# Editing a nanobody against fatty acid-binding protein 1

The target is fatty acid-binding protein 1 from Eumalacostraca.

Target sequence: MSIAGKYVLSGNEKYADWLSAVGIPADLAAKLEAAKPSLDVTQSGNDIVIKTTAGDKNFTNTITLGKESQATLPGGIEYTVKLTLSGTTLNGTWDFGGKTGTATVEFTADGVTQTMIYNNIASKRIYSRQ

Starting nanobody, numbered sequentially: QVQLQESGGGLVQAGGSLRLSCAASEHLIFVKSVGWFRQAPGKEREFVAAIRWKDDSTYYADSVKGRFTISRDNAKRTQYLQMSSLKPEDTAVYYCAALFLSDNPTDDDEYDYWGQGTQVTVSS

This is the structural model for those sequences.
Amino acid sequence: MSIAGKYVLSGNEKYADWLSAVGIPADLAAKLEAAKPSLDVTQSGNDIVIKTTAGDKNFTNTITLGKESQATLPGGIEYTVKLTLSGTTLNGTWDFGGKTGTATVEFTADGVTQTMIYNNIASKRIYSRQ
Amino acid sequence: QVQLQESGGGLVQAGGSLRLSCAASEHLIFVKSVGWFRQAPGKEREFVAAIRWKDDSTYYADSVKGRFTISRDNAKRTQYLQMSSLKPEDTAVYYCAALFLSDNPTDDDEYDYWGQGTQVTVSS
């Protein structure tokens, strides 16, 4: 199974809580949690290219395995990640305004689960494969 | 909830100076830009100045270039608008604003949070 594919957000768990904990104002965190982005993921060697569409916004991130790379929240807010790939699971860390935690992105036949952990908050973004 | 509070407005003679301050809540750490807008009676609100969080790039309306300077102090979570060589046409309510979700710092419709405004009156 390839990680390449098209995905659409189907669920969240504690994402607004995580956004608030990392410093996003609570009313913006709720607005960002309500967004339903779709992803177009391709891989070329050590580069994973993720094209995101959310409403009238679109953006592209290139995750270079083993290196610090730019990521983007819904709404266009930028942060950094450093991820490695084991099988079809990305593992590593995120850095968001000087706060840091763990990131896991698990690709399956059914979709993608992104888990972002900060302190005692384990947030999830769950995407269905199209 | 984000709150912005302006201070430093008042009455000043033409040619004088004022410094406006905008104090922000502790939740502005991911702001993209902070800016100042102004509205005179009977006119539309207009852009004055903005500073980008990431690299301190500044933007100014043509009508204030060379006279106004925007700056920020991240440790105090405060931004400033230094106004010099003030003219009667600078008379307006000045609003500070914070932009989180857009890359267009000069468009007032894109700003997410606004202060209540501070009156600046420049007498001839």

All structures and binding outcomes here were computed, not measured.

## Leucine 99 to glycine, proline 105 to isoleucine

Neither CDR3 residue touched the target steadily. Following these edits, the predicted complex was less stable than the starting one. No reliable pose emerged, and the contacts offered no explanation.

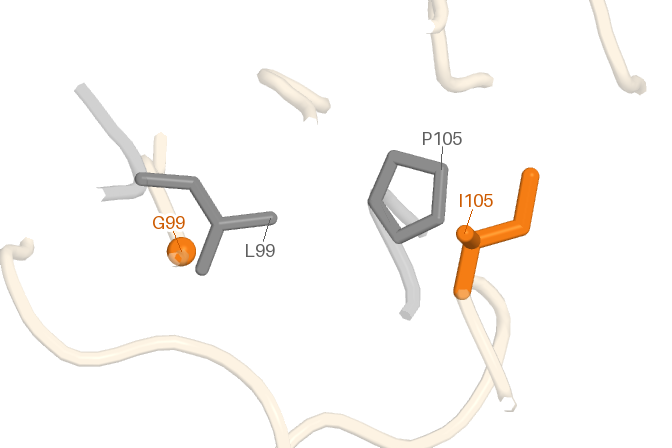
Leucine 99 to glycine and proline 105 to isoleucine, with old side chains gray, new ones orange, and no target residues (otherwise blue) near enough to draw. Each close-up shows one of several predicted models, with close polar atoms joined by dashes; the text goes by what most predictions agree on, which may be fewer bonds.

## Phenylalanine 30 to glycine, aspartate 112 to glutamate

In CDR1, Phe30 lay against target Val22, Gly23, Ile24, Ile77, Phe96 and Gly97; CDR3's Asp112 had no steady partner. With these edits, predicted association improved, giving a new parent. Gly30 only grazed target Ile77 and Phe96, Glu112 remained unengaged, and binder Ile29 gained contact with target Phe96. Removing the ring may have let CDR1 settle better.

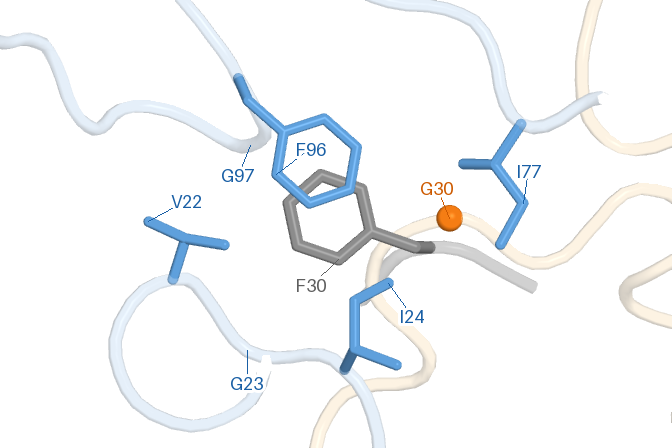
Phenylalanine 30 to glycine, beside target Val22, Ile24, Ile77 and Phe96.

## Lysine 32 to glutamate, leucine 101 to valine

Binder Lys32 hydrogen-bonded to the target's Gly76 backbone. CDR3's Leu101 touched target Leu28, Leu32, Gly75 and Ile77, and its backbone hydrogen-bonded to Lys57. These edits greatly weakened predicted binding, leaving no dependable pose. Glutamate cannot donate lysine's hydrogen bond and valine has less reach than leucine; either could have mattered.

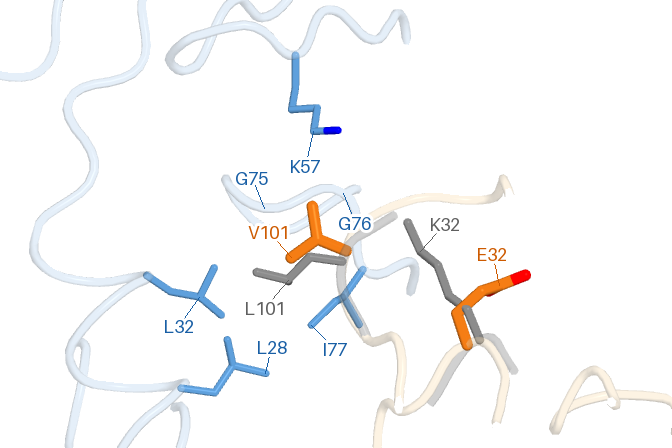
Leucine 101 to valine and lysine 32 to glutamate, near target Leu28, Lys57, Gly76 and Ile77.

## Isoleucine 29 to methionine, tyrosine 113 to lysine

Binder Ile29 rested on target Gly23 and Phe96. CDR3's Tyr113 touched target Pro25 and hydrogen-bonded to Asp27. Given these edits, the variant was expected to fall far short of the parent in binding. It could not be placed confidently; perhaps a charged side chain suited the nonpolar Pro25 poorly.

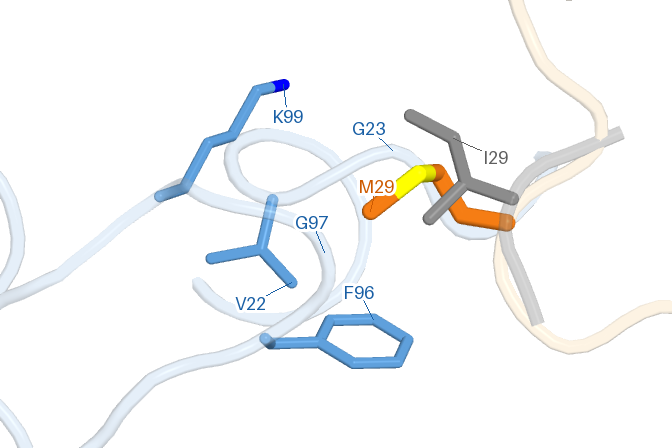
Isoleucine 29 to methionine, near target Gly23 and Phe96.

## Lysine 54 to serine, tyrosine 113 to phenylalanine

CDR2's Lys54 formed a salt bridge with target Glu78, while Tyr113 met target Pro25 and Asp27. For this variant, binding was expected to drop sharply. The pose was unresolved. Both edits removed polar groups that had engaged the target, but their effects could not be separated.

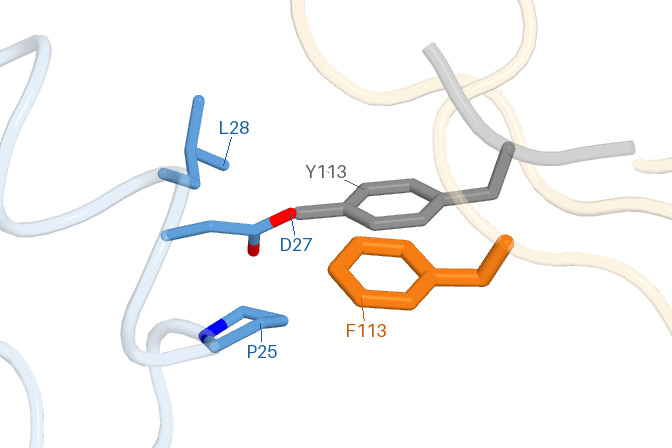
Tyrosine 113 to phenylalanine, near target Pro25, Asp27 and Leu28.

## Isoleucine 29 to alanine, tyrosine 113 to leucine

Binder Ile29 contacted target Gly23 and Phe96, and Tyr113 contacted Pro25 and Asp27. Following these edits, the modelled complex was more stable, and this variant became the parent.

Ala29 kept Phe96 and Leu113 kept Pro25, but the pose shifted. Binder Glu26 gained a salt bridge to target Lys99, and binder His27 reached target Gly97. The bonds to target Glu78, Lys57 and Asp27 disappeared, so none was indispensable. Smaller side chains may have permitted a better seating.

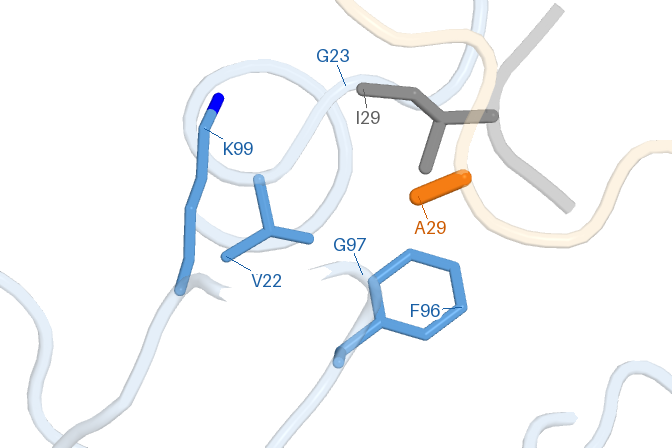
Isoleucine 29 to alanine, near target Gly23, Phe96 and Lys99.

## Glycine 30 to aspartate, leucine 101 to lysine

Binder Gly30 brushed target Ile77 and Phe96; Leu101 sat against target Leu28, Gly75 and Ile77. With these edits, predicted association deteriorated severely. No trustworthy pose remained, plausibly because both edits brought charge to hydrophobic surfaces, where shedding water is costly.

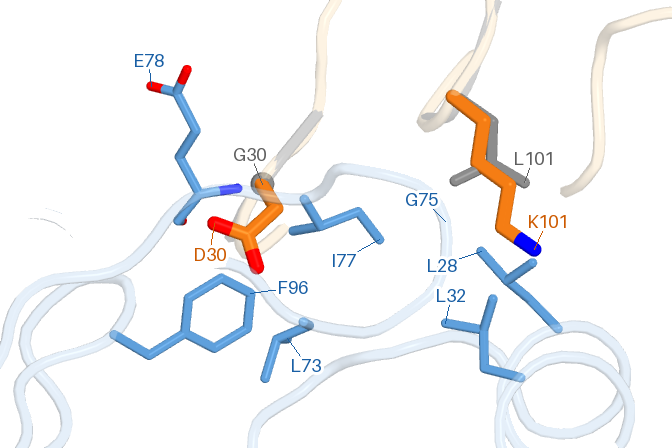
Leucine 101 to lysine and glycine 30 to aspartate, overlaid on the parent's pose near target Leu28, Ile77 and Phe96.

## Glutamate 26 to leucine, histidine 27 to tryptophan

In CDR1, Glu26 paired with target Lys99 and His27 lay on target Gly97. These edits weakened predicted binding. Trp27 still covered Gly97, but Leu26 had no steady partner, making the lost salt bridge a likely contributor.

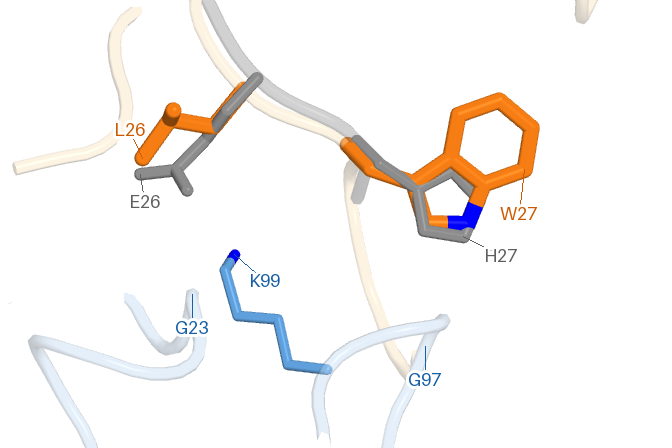
Histidine 27 to tryptophan and glutamate 26 to leucine, near target Gly97 and Lys99.

## Glutamate 26 to aspartate, leucine 113 to isoleucine

Binder Glu26 bridged to target Lys99, and Leu113 touched target Pro25. Given these edits, the variant was expected to bind less well than the parent. Both contacts survived, and binder His27 added contacts with target Val22, Phe96 and Lys99, though framework Val2 lost target Pro25. Side-chain length and branching may have mattered even with the chemistry preserved.

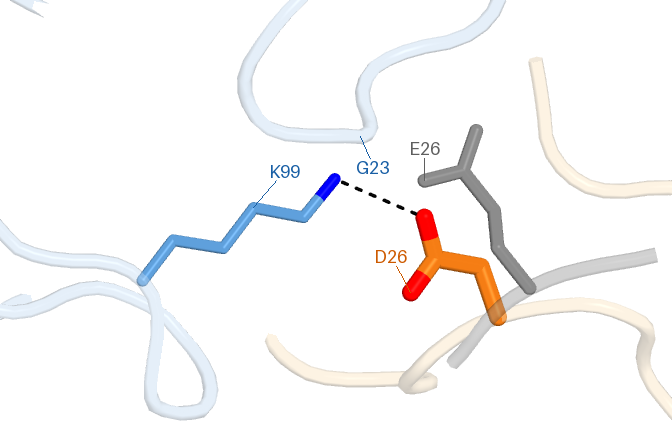
Glutamate 26 to aspartate, near target Gly23 and Lys99.

## Leucine 101 to aspartate, leucine 113 to proline

Binder Leu101 covered target Leu28, Gly75 and Ile77, and Leu113 covered Pro25. With this variant, binding was expected to decrease steeply. No convincing pose was found. Aspartate probably suited the hydrophobic patch poorly, and proline may have distorted CDR3.

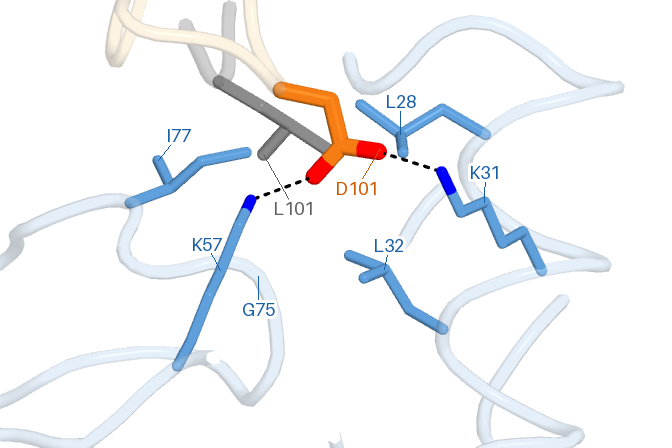
Leucine 101 to aspartate, near target Leu28, Leu32 and Ile77.

## Alanine 29 to valine, leucine 113 to phenylalanine

Binder Ala29 touched target Phe96, and Leu113 touched Pro25. Following these edits, the predicted complex was much less stable. Val29 added target Gly23, Phe113 traded Pro25 for Asp27, and the pose moved. Binder Leu101 regained its backbone bond to target Lys57, but CDR1 lost Lys99 and Gly97. Added bulk seemed to undo the earlier reseating.

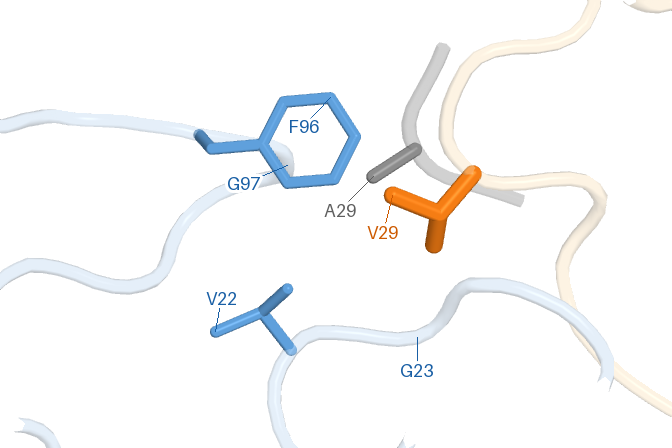
Alanine 29 to valine, near target Gly23 and Phe96.

## Phenylalanine 100 to leucine, leucine 101 to glycine

CDR3's Phe100 rested on target Pro25 and Leu28, and Leu101 on target Leu28, Gly75 and Ile77. With these edits, modelled association deteriorated greatly. Leu100 moved to Ile77, while Gly101 only skimmed the target. The shifted binder gained bonds to target Gly76 and Lys57 but lost the Lys99 bridge and Val2's contact with Pro25. The new polar contacts apparently could not replace hydrophobic packing.

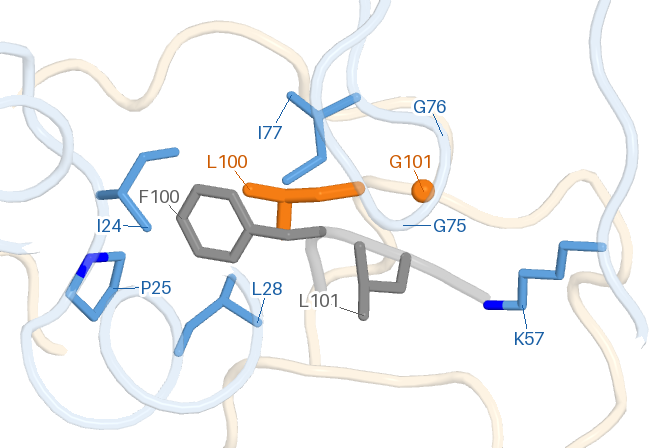
Leucine 101 to glycine and phenylalanine 100 to leucine, near target Pro25, Leu28 and Ile77.

## Leucine 101 to proline, leucine 113 to tryptophan

Binder Leu101 lay on the target's Leu28, Gly75 and Ile77 patch, and Leu113 on Pro25. These edits drastically weakened predicted binding and left the pose uncertain. Proline may have constrained the loop, or tryptophan may have crowded Pro25.

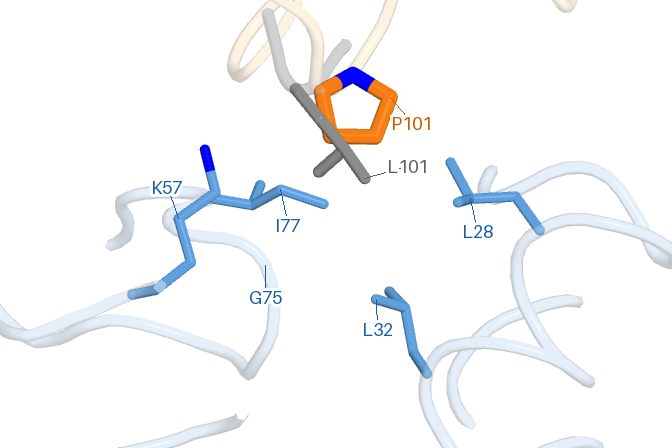
Leucine 101 to proline, near target Leu28, Lys57 and Ile77.

## Phenylalanine 100 to leucine, leucine 101 to threonine

Binder Phe100 contacted target Pro25 and Leu28, with Leu101 on the adjoining patch. Given these edits, the variant was expected to fall short of the parent in binding. Leu100 touched target Leu28 and Ile77, but both it and binder Val2 lost Pro25. Thr101 kept leucine's partners and added a backbone bond to target Lys57. The loss was milder than with Leu100 and Gly101, suggesting that a side chain at 101 helped.

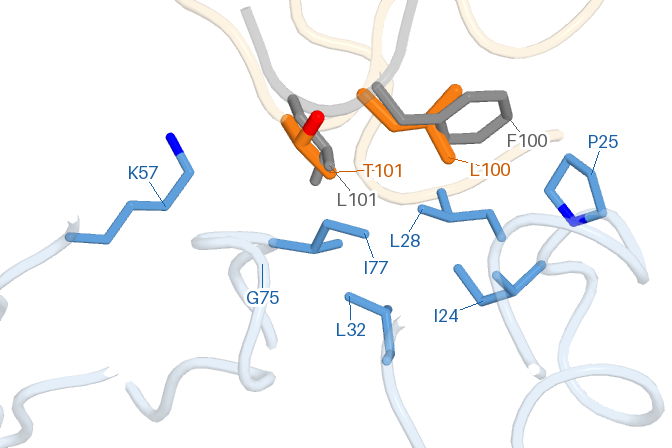
Leucine 101 to threonine and phenylalanine 100 to leucine, near target Pro25, Leu28, Lys57 and Ile77.

## Lysine 32 to glycine, aspartate 56 to glycine

Neither binder residue had a steady target contact in this parent. For this variant, binding was expected to stay about level, and the parent was kept. The glycines made no steady contacts either, consistent with both positions lying outside this pose's interface.

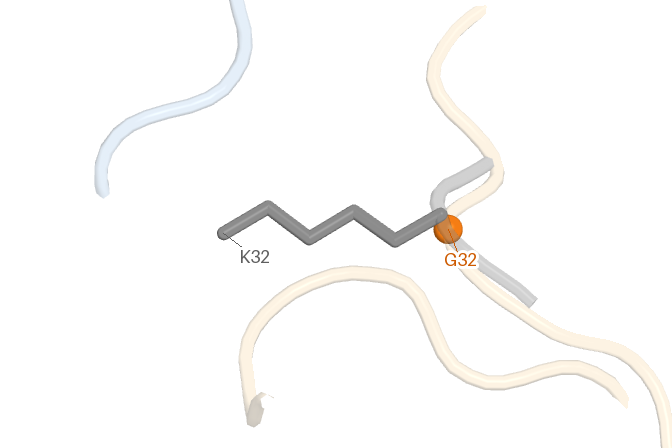
Lysine 32 to glycine, with no target residue near enough to draw.

## Histidine 27 to tyrosine, phenylalanine 100 to tyrosine

Binder His27 lay on target Gly97, and Phe100 on target Pro25 and Leu28. Following these edits, the predicted complex was more stable, and both were kept. Tyr27 stayed on Gly97, while Tyr100 retained its partners and added target Ile77. Broader aromatic coverage may have helped, though neither edit was tested alone.

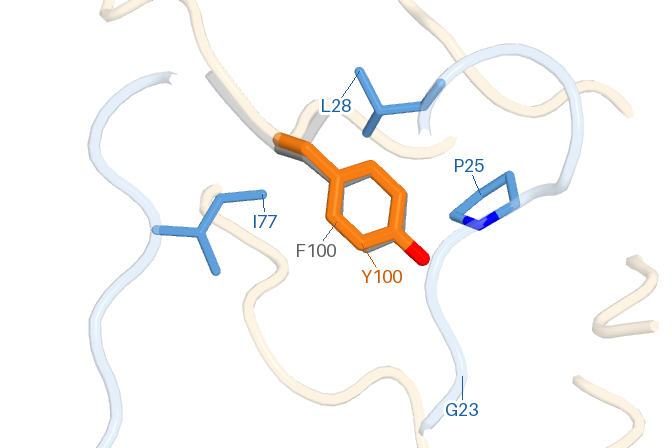
Phenylalanine 100 to tyrosine, near target Pro25, Leu28 and Ile77.

## What this target wants from a binder

The best design carried Tyr27, Ala29, Gly30, Tyr100, Glu112 and Leu113. It had a confidently modelled interface and was predicted to bind far better than the start.

Final sequence: QVQLQESGGGLVQAGGSLRLSCAASEYLAGVKSVGWFRQAPGKEREFVAAIRWKDDSTYYADSVKGRFTISRDNAKRTQYLQMSSLKPEDTAVYYCAALYLSDNPTDDDEYELWGQGTQVTVSS

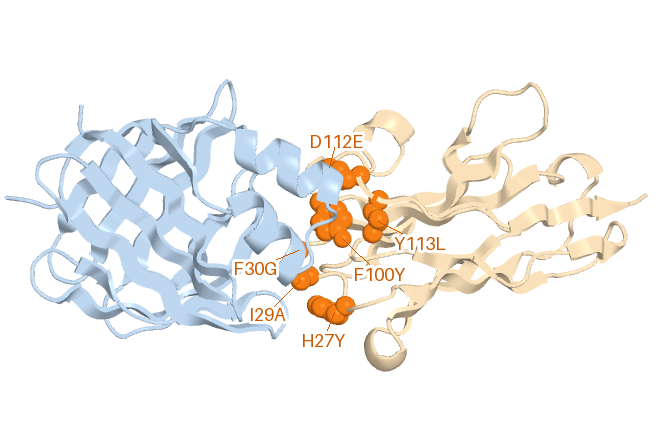
The final complex, with the target pale blue, the binder pale orange and edited side chains as orange spheres.

Because edits came in pairs, preferences at single positions are inferences. In CDR3, the predictions favor an aromatic residue at 100, spanning target Pro25, Leu28 and Ile77, and leucine at 101, against target Leu28, Leu32, Gly75 and Ile77. They also favor leucine at 113, sharing target Pro25 with framework Val2. At the edges, binder Gln1 bonded to the target's Ala26 backbone and Glu112 touched target Leu28.

In CDR1, the predictions favor glutamate at 26 for target Lys99, tyrosine at 27 over target Gly97, and small residues at 29 and 30 beside target Phe96. They disfavor charge at 30 or 101, renewed bulk at 29 or 113, and replacing Leu101, which accompanied weaker predicted binding every time it was tried.